Q: What is the target, and where does the binder sit?

A: It is an archaeal HPr family phosphocarrier protein. The site spans helices, neighbouring loops and a little of one strand.

Q: The binder is an antibody Fv with a heavy chain (HC) and a light chain (LC).

The target sequence: MERTVTIVPEAGLHARPASKFVQTANEYDAEVTIEKIDGDGGPVNAASMLSVTSLNAAHGDEVRLAAEGDDAEAALDALEEILSTPEAGDDGDDGNDGDGE

The starting design: VH: QVQLQQSGPRLVRPSQTLSLTCAISGDSITAGVYGWSWIRQSPSRGLEWLGRTLPFDPRYNDYAVSVKSRITVNPDTSRNQFTLQLNSVTPEDTALYYCAREEEGPDGKYGLIIDYWGQGTLVTVSS VL: QSALTQPASVSGSPGQSITISCTGTSSEFGKKNVINWYQQHPDKAPKVLLYEYSKRASGVSSRFSGSKSGNTASLTISGLQAEDQADYHCSSSRLFGPRVFGGGTKLTVL

Predicted structure:
């Protein structure tokens, strides 16, 4: 089962977005791989911080997710949502105006 | 070449806070995607993982249920070290305490391994 | 959390093979969990011996091997040598979860 997803978070799959993605992949039994569509390397383990961070997938890159297992569809749904949803603050600063604005 | 050097008191009174420090040399606490943990060992309970800090994403710090209400593990990136704070200790907290590094296995597969350990600090909790 | 069950002690003679078991529940043997093995000589910190059930850490002799069947992981030491006398610990690990250790097994080489 496969999906092609464009990365929306401005930070791409680095640091905090990568941690959330990898943690989510680890919550499912399905074996999930991720690869950049135009990348030179083959697919990597979506449940590995080392592998996902080394992918160097950036905002706007297309990636292919592939999953096998009984919960593969649920895993892909959750991971696609993470990649398709801006991180808090991605739209620029909301400001530090305090509670009153 | 990574080394973990522990320091802290060896005797703590009941109800006090146990504080231990682990200094890291040969690598940075912020390098890579490592976990930094505390583990203790006693004759009655064997090895017992206590908790971990993930300096690259502290949202995923985690602690053993048995101590979760009393424990904090904090990185100090400016000093390249991390600490254990265990509040309200009792004699049952008497143990040999290790700090440790958690790393993914070389193949990037699931589960962290504990690849470097400190020298151990025997802490006695007694009146 | 459930502890992993190991025999308290095992023994063997030089040149023999021995096996140490590590049994848990389906939660400790989940698909995103792995069993690692640590060797601990007296008065020393543990060191990783096997990871992901069967893969040897750097510098570990091929006399050490591992396997899994159902919810049981096994460490096998072939060609037993005096320096293999140590404590052996299994652990169940997942990337962002707590570590769970077995009770440990004391290996005596007779």
């Amino acid at each position: 089962m496969e999906r092609t997803v464009t990365i929306v978070p401005e930070a791409g799959l680095h640091a905090r977005p990568a941690s959330k993605f990898v943690q989510t992949a680890n919550e499912y039994d399905a074996e999930v791989t991720i690869e950049k569509i135009d990348g030179d390397g083959g697919p990597v383990n979506a449940a590995s911080m080392l592998s996902v961070t080394s992918l160097n997938a950036a905002h706007g890159d297309e990636v292919r997710l592939a999953a096998e297992g009984d919960d593969a569809e649920a895993a892909l749904d959750a991971l696609e949502e993470i990649l398709s949803t801006p991180e808090a603050g991605d739209d620029g600063d909301d400001g530090n105006d305090g509670d009153g604005e | 070449q990574v080394q973990l050097q522990q320091s802290g008191p060896r005797l703590v009174r009941p109800s006090q806070t146990l504080s231990l420090t682990c200094a890291i040399s040969g690598d940075s606490i912020t390098a890579g995607v490592y976990g930094w943990s505390w583990i203790r060992q006693s004759p009655s309970r064997g090895l017992e993982w206590l908790g971990r800090t993930l300096p690259f994403d502290p949202r995923y710090n985690d602690y053993a249920v048995s101590v979760k209400s009393r424990i904090t593990v904090n990185p100090d990136t400016s000093r390249n070290q991390f600490t254990l704070q265990l509040n309200s200790v009792t004699p049952e907290d008497t143990a040999l305490y290790y700090c440790a590094r958690e790393e993914e296995g070389p193949d990037g597969k699931y589960g962290l391994i504990i690849d470097y350990w400190g020298q151990g600090t025997l802490v006695t909790v007694s009146s | 959390q459930s502890a992993l069950t190991q025999p308290a002690s095992v023994s063997g003679s030089p040149g023999q093979s021995i096996t140490i078991s590590c049994t848990g529940t389906s939660s400790e043997f989940g698909k995103k969990n792995v069993i690692n093995w640590y060797q601990q000589h007296p008065d020393k910190a543990p060191k990783v011996l096997l990871y992901e059930y069967s893969k040897r850490a750097s510098g570990v002799s091929s006399r050490f091997s591992g396997s899994k069947s159902g919810n049981t992981a096994s460490l096998t030491i072939s060609g037993l040598q005096a320096e293999d006398q140590a404590d052996y610990h299994c652990s169940s690990s997942r990337l962002f979860g707590p570590r769970v250790f077995g009770g440990g097994t004391k290996l005596t080489v007779l």

How should I read the comparisons?

A: Every structure and binding effect here is a computed prediction, not a measurement. Each step is compared with the baseline, the best design so far. Numbering runs sequentially along each chain and follows no antibody scheme.

Q: HC Arg59 lies against target Arg16 and hydrogen-bonds to its backbone, while LC Arg94 bonds to the backbone of target Asn26. Weaker or stronger: the binder with HC R59E/LC R94H?

A: Much weaker, by prediction, and the model cannot place it reliably. Both backbone bonds may be at stake, but this step cannot separate the two substitutions.

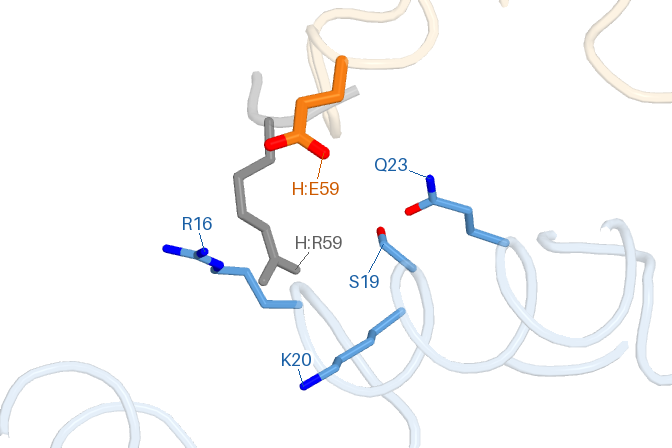
HC R59E near target Arg16, Ser19, Lys20 and Gln23, with the old side chain gray, the new one orange and target residues blue. Throughout, dashed lines are the polar contacts of just the one model drawn; the text follows the consensus of the predictions, so the two can differ.

Q: LC Lys32 touches target Asn26 and hydrogen-bonds to the backbone of Tyr28 and Ala30. With LC K32L, should we expect improvement?

A: No, expect a steep decline, with no dependable bound structure. Leucine's side chain cannot donate hydrogen bonds, so a hold on this target loop is probably lost.

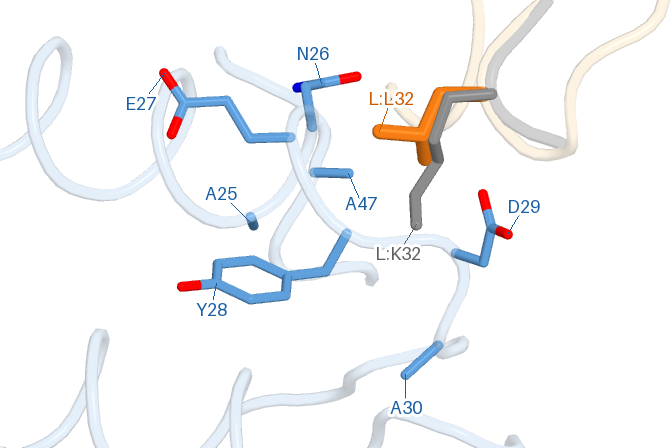
LC K32L, overlaid on the baseline pose, with target Ala25 through Ala30 and Ala47.

Q: HC Asp57 forms a salt bridge with target Arg16 and a hydrogen bond with Ser19. LC Leu95 only grazes target Val22, Asn26, Ala47 and Met49. Does HC D57N/LC L95M weaken or strengthen the grip?

A: It greatly weakens the predicted grip and leaves the binding position uncertain. Asparagine lacks the charge for a salt bridge, a plausible cause, though the methionine may contribute.

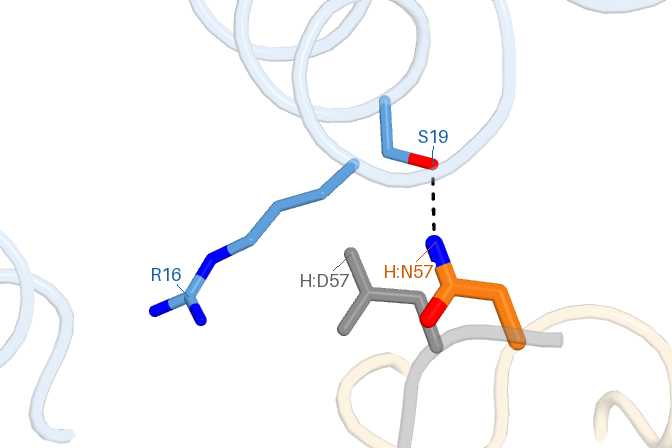
HC D57N beside target Arg16 and Ser19.

Q: HC Phe56 rests on target Met49. Is binding gained or reduced with HC F56E?

A: Predicted binding is sharply reduced, and no trustworthy arrangement emerges. A charged carboxylate is probably a poor replacement for an aromatic ring against nonpolar methionine.

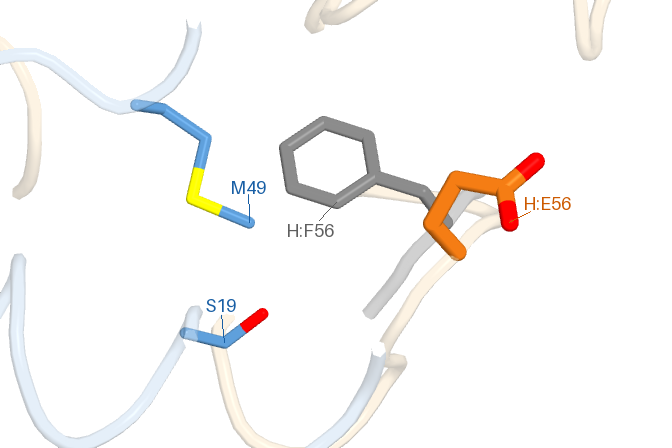
HC F56E with target Ser19 and Met49.

Q: HC Tyr60 leans on target Ser19 and Gln23, and the backbone of HC Gly108 hydrogen-bonds to target Asn45 and Ser48. Weaker or stronger with HC Y60M/G108Y?

A: Neither; the prediction is about level, so the starting design remains the baseline. HC Met60 keeps both partners. HC Tyr108 trades the backbone bonds for contact with target Leu50, and HC Arg59 loses its hydrogen bond. Gains and losses may cancel.

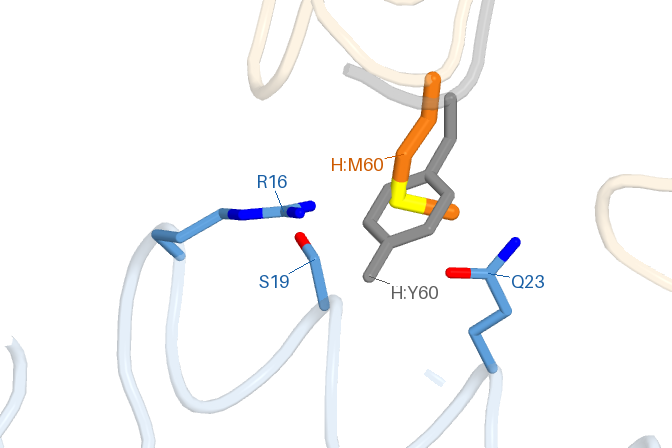
HC Y60M with target Arg16, Ser19 and Gln23, the old binder overlaid on the new pose.

Q: HC Glu103, in CDR-H3, has no lasting contact with the target. Should we expect HC E103T to improve the binder?

A: Yes, improvement is expected, and this becomes the baseline. The threonine makes no lasting contact either, and HC Glu104 loses its bond to the backbone of target Leu50, so the contacts do not explain the gain.

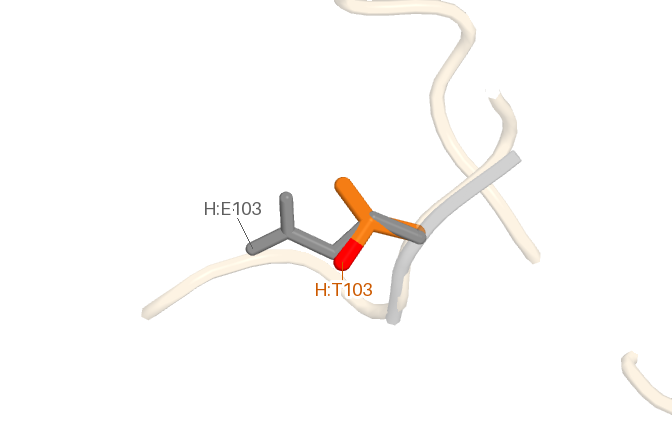
HC E103T, with no target residue near enough to draw.

Q: HC Glu104 hydrogen-bonds to target Ser48 and the backbone of Met49. Does HC E104M weaken or strengthen the grip?

A: It weakens the computed grip severely, and the complex cannot be modelled with confidence. Methionine offers similar reach without the carboxylate, which suggests that this spot needs hydrogen-bond acceptors.

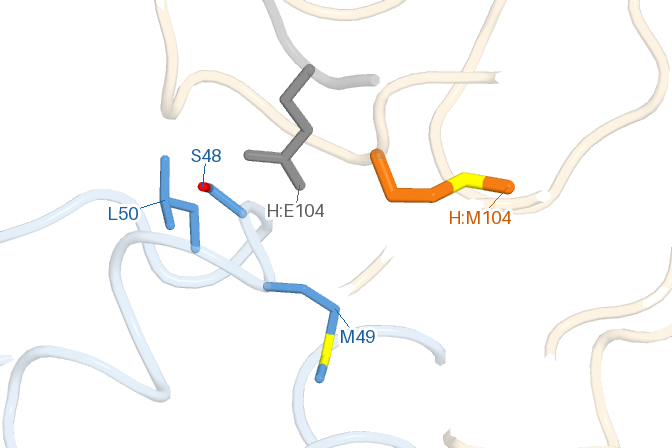
HC E104M, overlaid on the baseline pose, with target Ser48, Met49 and Leu50.

Q: HC Tyr60 contacts target Ser19 and Gln23, while LC Phe96 covers target Val22 and Gln23. Is binding gained or reduced with HC Y60L/LC F96R?

A: Heavily reduced in the prediction, with no reliable placement. Two aromatic rings leave the same helix, and a charge arrives near a nonpolar valine. Either substitution, or both, could be responsible.

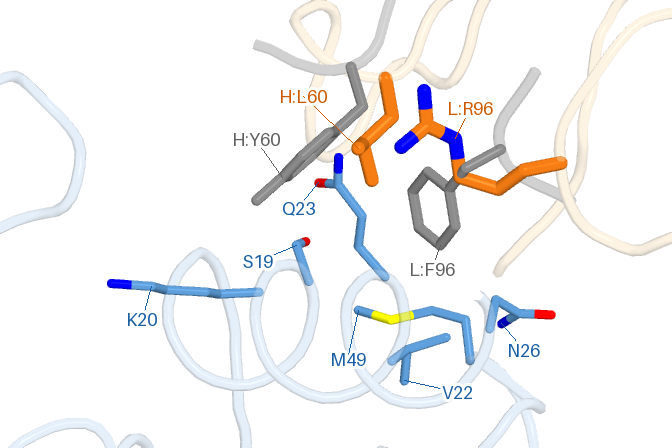
HC Y60L/LC F96R with target Ser19, Lys20, Val22, Gln23, Asn26 and Met49.

Q: Neither HC Asp107 nor HC Ile113 touches the target consistently. Weaker or stronger: the binder with HC D107E/I113Y?

A: Stronger, as predicted, and both substitutions join the baseline. Neither new residue makes a steady contact, but HC Glu104 regains its bond to the target's Leu50 backbone, HC Gly108 bonds to target Asn45, and LC Phe96 reaches target Asn26. The pair may settle CDR-H3 into a better shape, though their shares are unknown.

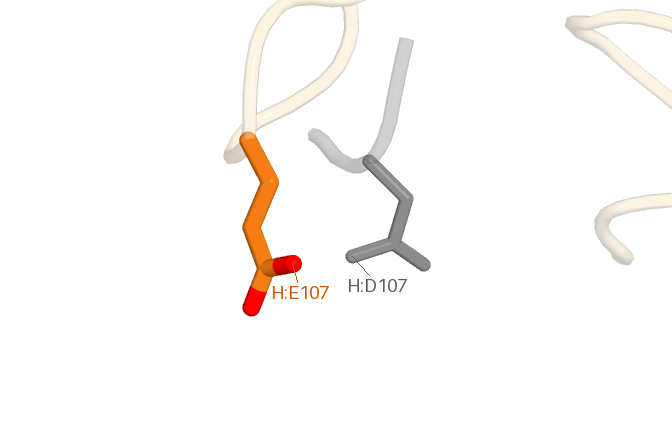
HC D107E, with no target residue close enough to show.

Q: HC Arg59 still lies against target Arg16, like charge beside like, and bonds to its backbone. If we introduce HC R59E alone, should we expect improvement?

A: No, expect a large decline. The glutamate only brushes Arg16. LC Lys32 and Phe96 lose target Ala47 and Asn26 respectively, although HC Tyr110 gains a bond to target Glu31. Arginine's reach and backbone bond apparently outweigh the appeal of opposite charges.

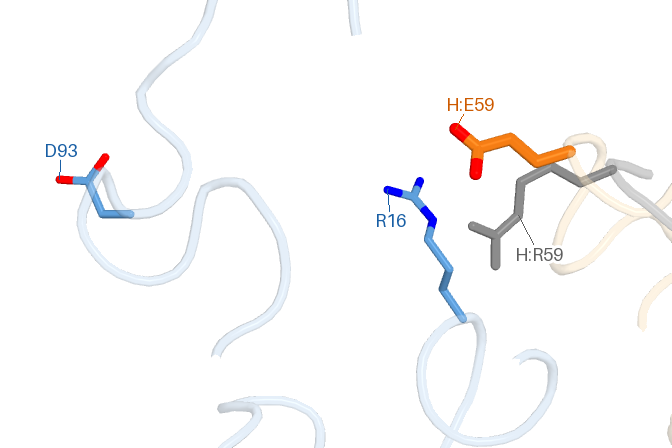
HC R59E with target Arg16 and Asp93.

Q: HC Gly108 bonds through its backbone to target Asn45. Does HC G108K weaken or strengthen the grip?

A: It weakens the modelled grip. Lysine keeps that bond and touches target Leu50, while LC Phe96 loses target Asn26. A charge may suit the leucine poorly. Size alone is a less convincing reason, since tyrosine here is tolerated alongside HC Y60M.

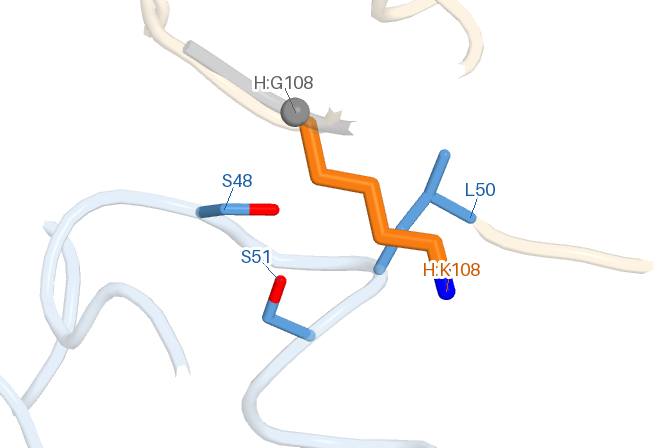
HC G108K near target Ser48, Leu50 and Ser51.

Q: HC Asp57 has its salt bridge to target Arg16 and its hydrogen bond to Ser19. Is binding gained or reduced with HC D57E?

A: Reduced, the prediction says. Glutamate still touches Ser19 but makes neither polar interaction. The charge is unchanged, so the extra methylene probably carries the carboxylate out of position.

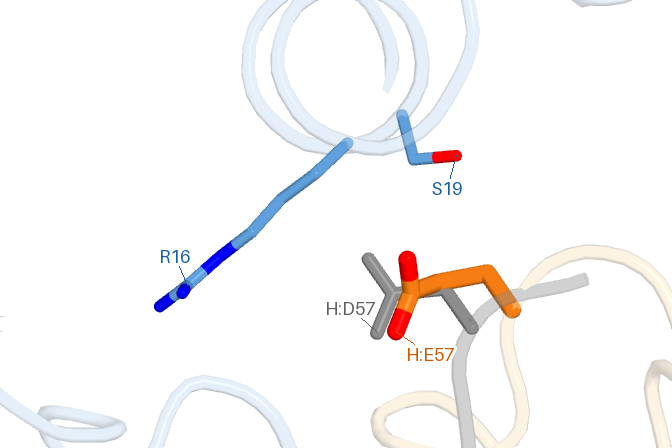
HC D57E beside target Arg16 and Ser19.

Q: Back to HC Arg59, with its packing and backbone bond at target Arg16. Weaker or stronger with HC R59Y?

A: Weaker, as computed. The tyrosine finds no stable partner, and HC Asp57 and Tyr60 both let go of target Ser19. HC Phe56 picks up that serine and HC Tyr60 bonds to target Gln23, apparently without compensating. As with glutamate, losing the hold on Arg16 seems costly.

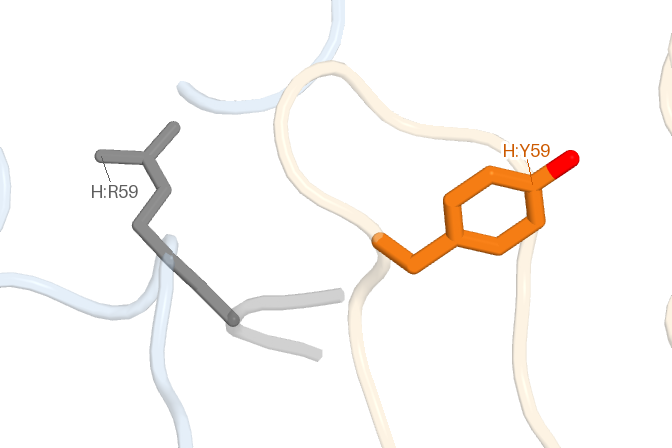
HC R59Y, the old binder overlaid on the new pose, with no target residue near enough to draw.

Q: HC Lys109 hydrogen-bonds through its backbone to target Asn45. Should we expect HC K109G to improve the binder?

A: Yes, improvement is expected, and the substitution is carried forward. Glycine keeps the same bond, so the contacts offer no explanation. It may let the loop turn with less strain.

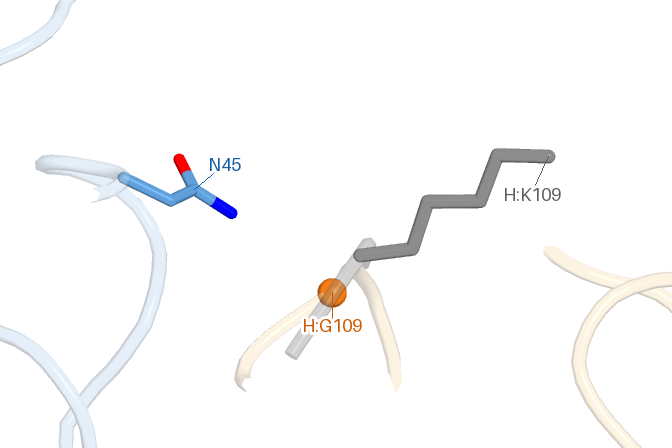
HC K109G beside target Asn45.

Q: LC Phe96 sits against target Val22 and Gln23. Does LC F96V weaken or strengthen the grip?

A: It weakens the predicted grip. Valine touches target Gln23 and Asn26 but misses Val22. Other contacts shift too: HC Arg59 nears the like charge of target Lys20, and LC Lys31 and Lys32 lose their packing on target Asp29 and Asn26. The smaller side chain probably cannot fill the ring's place against the helix.

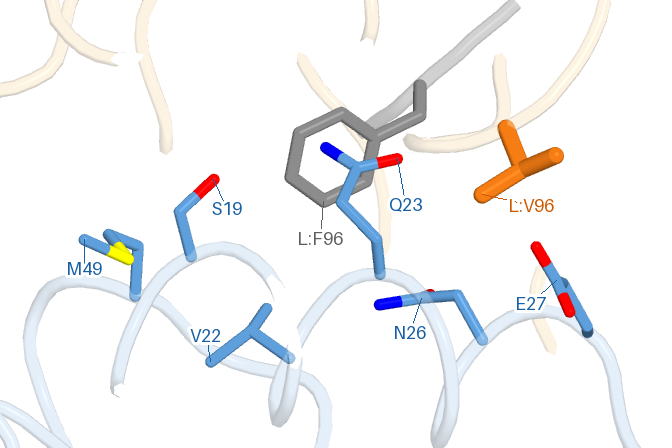
LC F96V with target Ser19, Val22, Gln23, Asn26, Glu27 and Met49.

Q: Which design ranks best overall?

A: The one carrying HC E103T/D107E/K109G/I113Y, all in CDR-H3. It is predicted to be far better than the start, with a confidently modelled interface.

Its sequence: VH: QVQLQQSGPRLVRPSQTLSLTCAISGDSITAGVYGWSWIRQSPSRGLEWLGRTLPFDPRYNDYAVSVKSRITVNPDTSRNQFTLQLNSVTPEDTALYYCARETEGPEGGYGLYIDYWGQGTLVTVSS VL: QSALTQPASVSGSPGQSITISCTGTSSEFGKKNVINWYQQHPDKAPKVLLYEYSKRASGVSSRFSGSKSGNTASLTISGLQAEDQADYHCSSSRLFGPRVFGGGTKLTVL

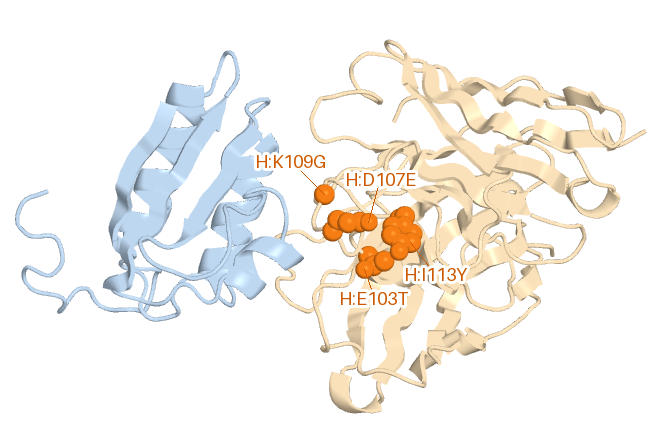
The final complex, with the target pale blue, the binder pale orange and side chains that differ from the start as orange spheres.

Q: What does this target want from a binder?

A: The predictions favor well-placed polar groups, many aimed at the target's backbone. That means a carboxylate at HC 104 for target Ser48, Met49 and Leu50, lysine at LC 32 for target Ala25, Tyr28 and Ala30, a short aspartate at HC 57 for target Ser19, and arginine at HC 59 against target Arg16. In the final model, those last two keep these contacts but lack their earlier salt bridge and backbone bond to Arg16.

They also favor aromatic packing, with HC Phe56 on target Met49 and LC Phe96 on target Val22 and Gln23, and glycines at HC 108 and 109, whose backbones meet target Asn45. HC Tyr60 and LC Arg94 contact the target too, but no step isolates either.

They disfavor charge at HC 56 or 108, nonpolar replacements for HC Glu104 or LC Lys32, a longer acid at HC 57, a smaller residue at LC 96, and glutamate or tyrosine at HC 59. The predicted gains come from CDR-H3 side chains that make no steady target contact themselves.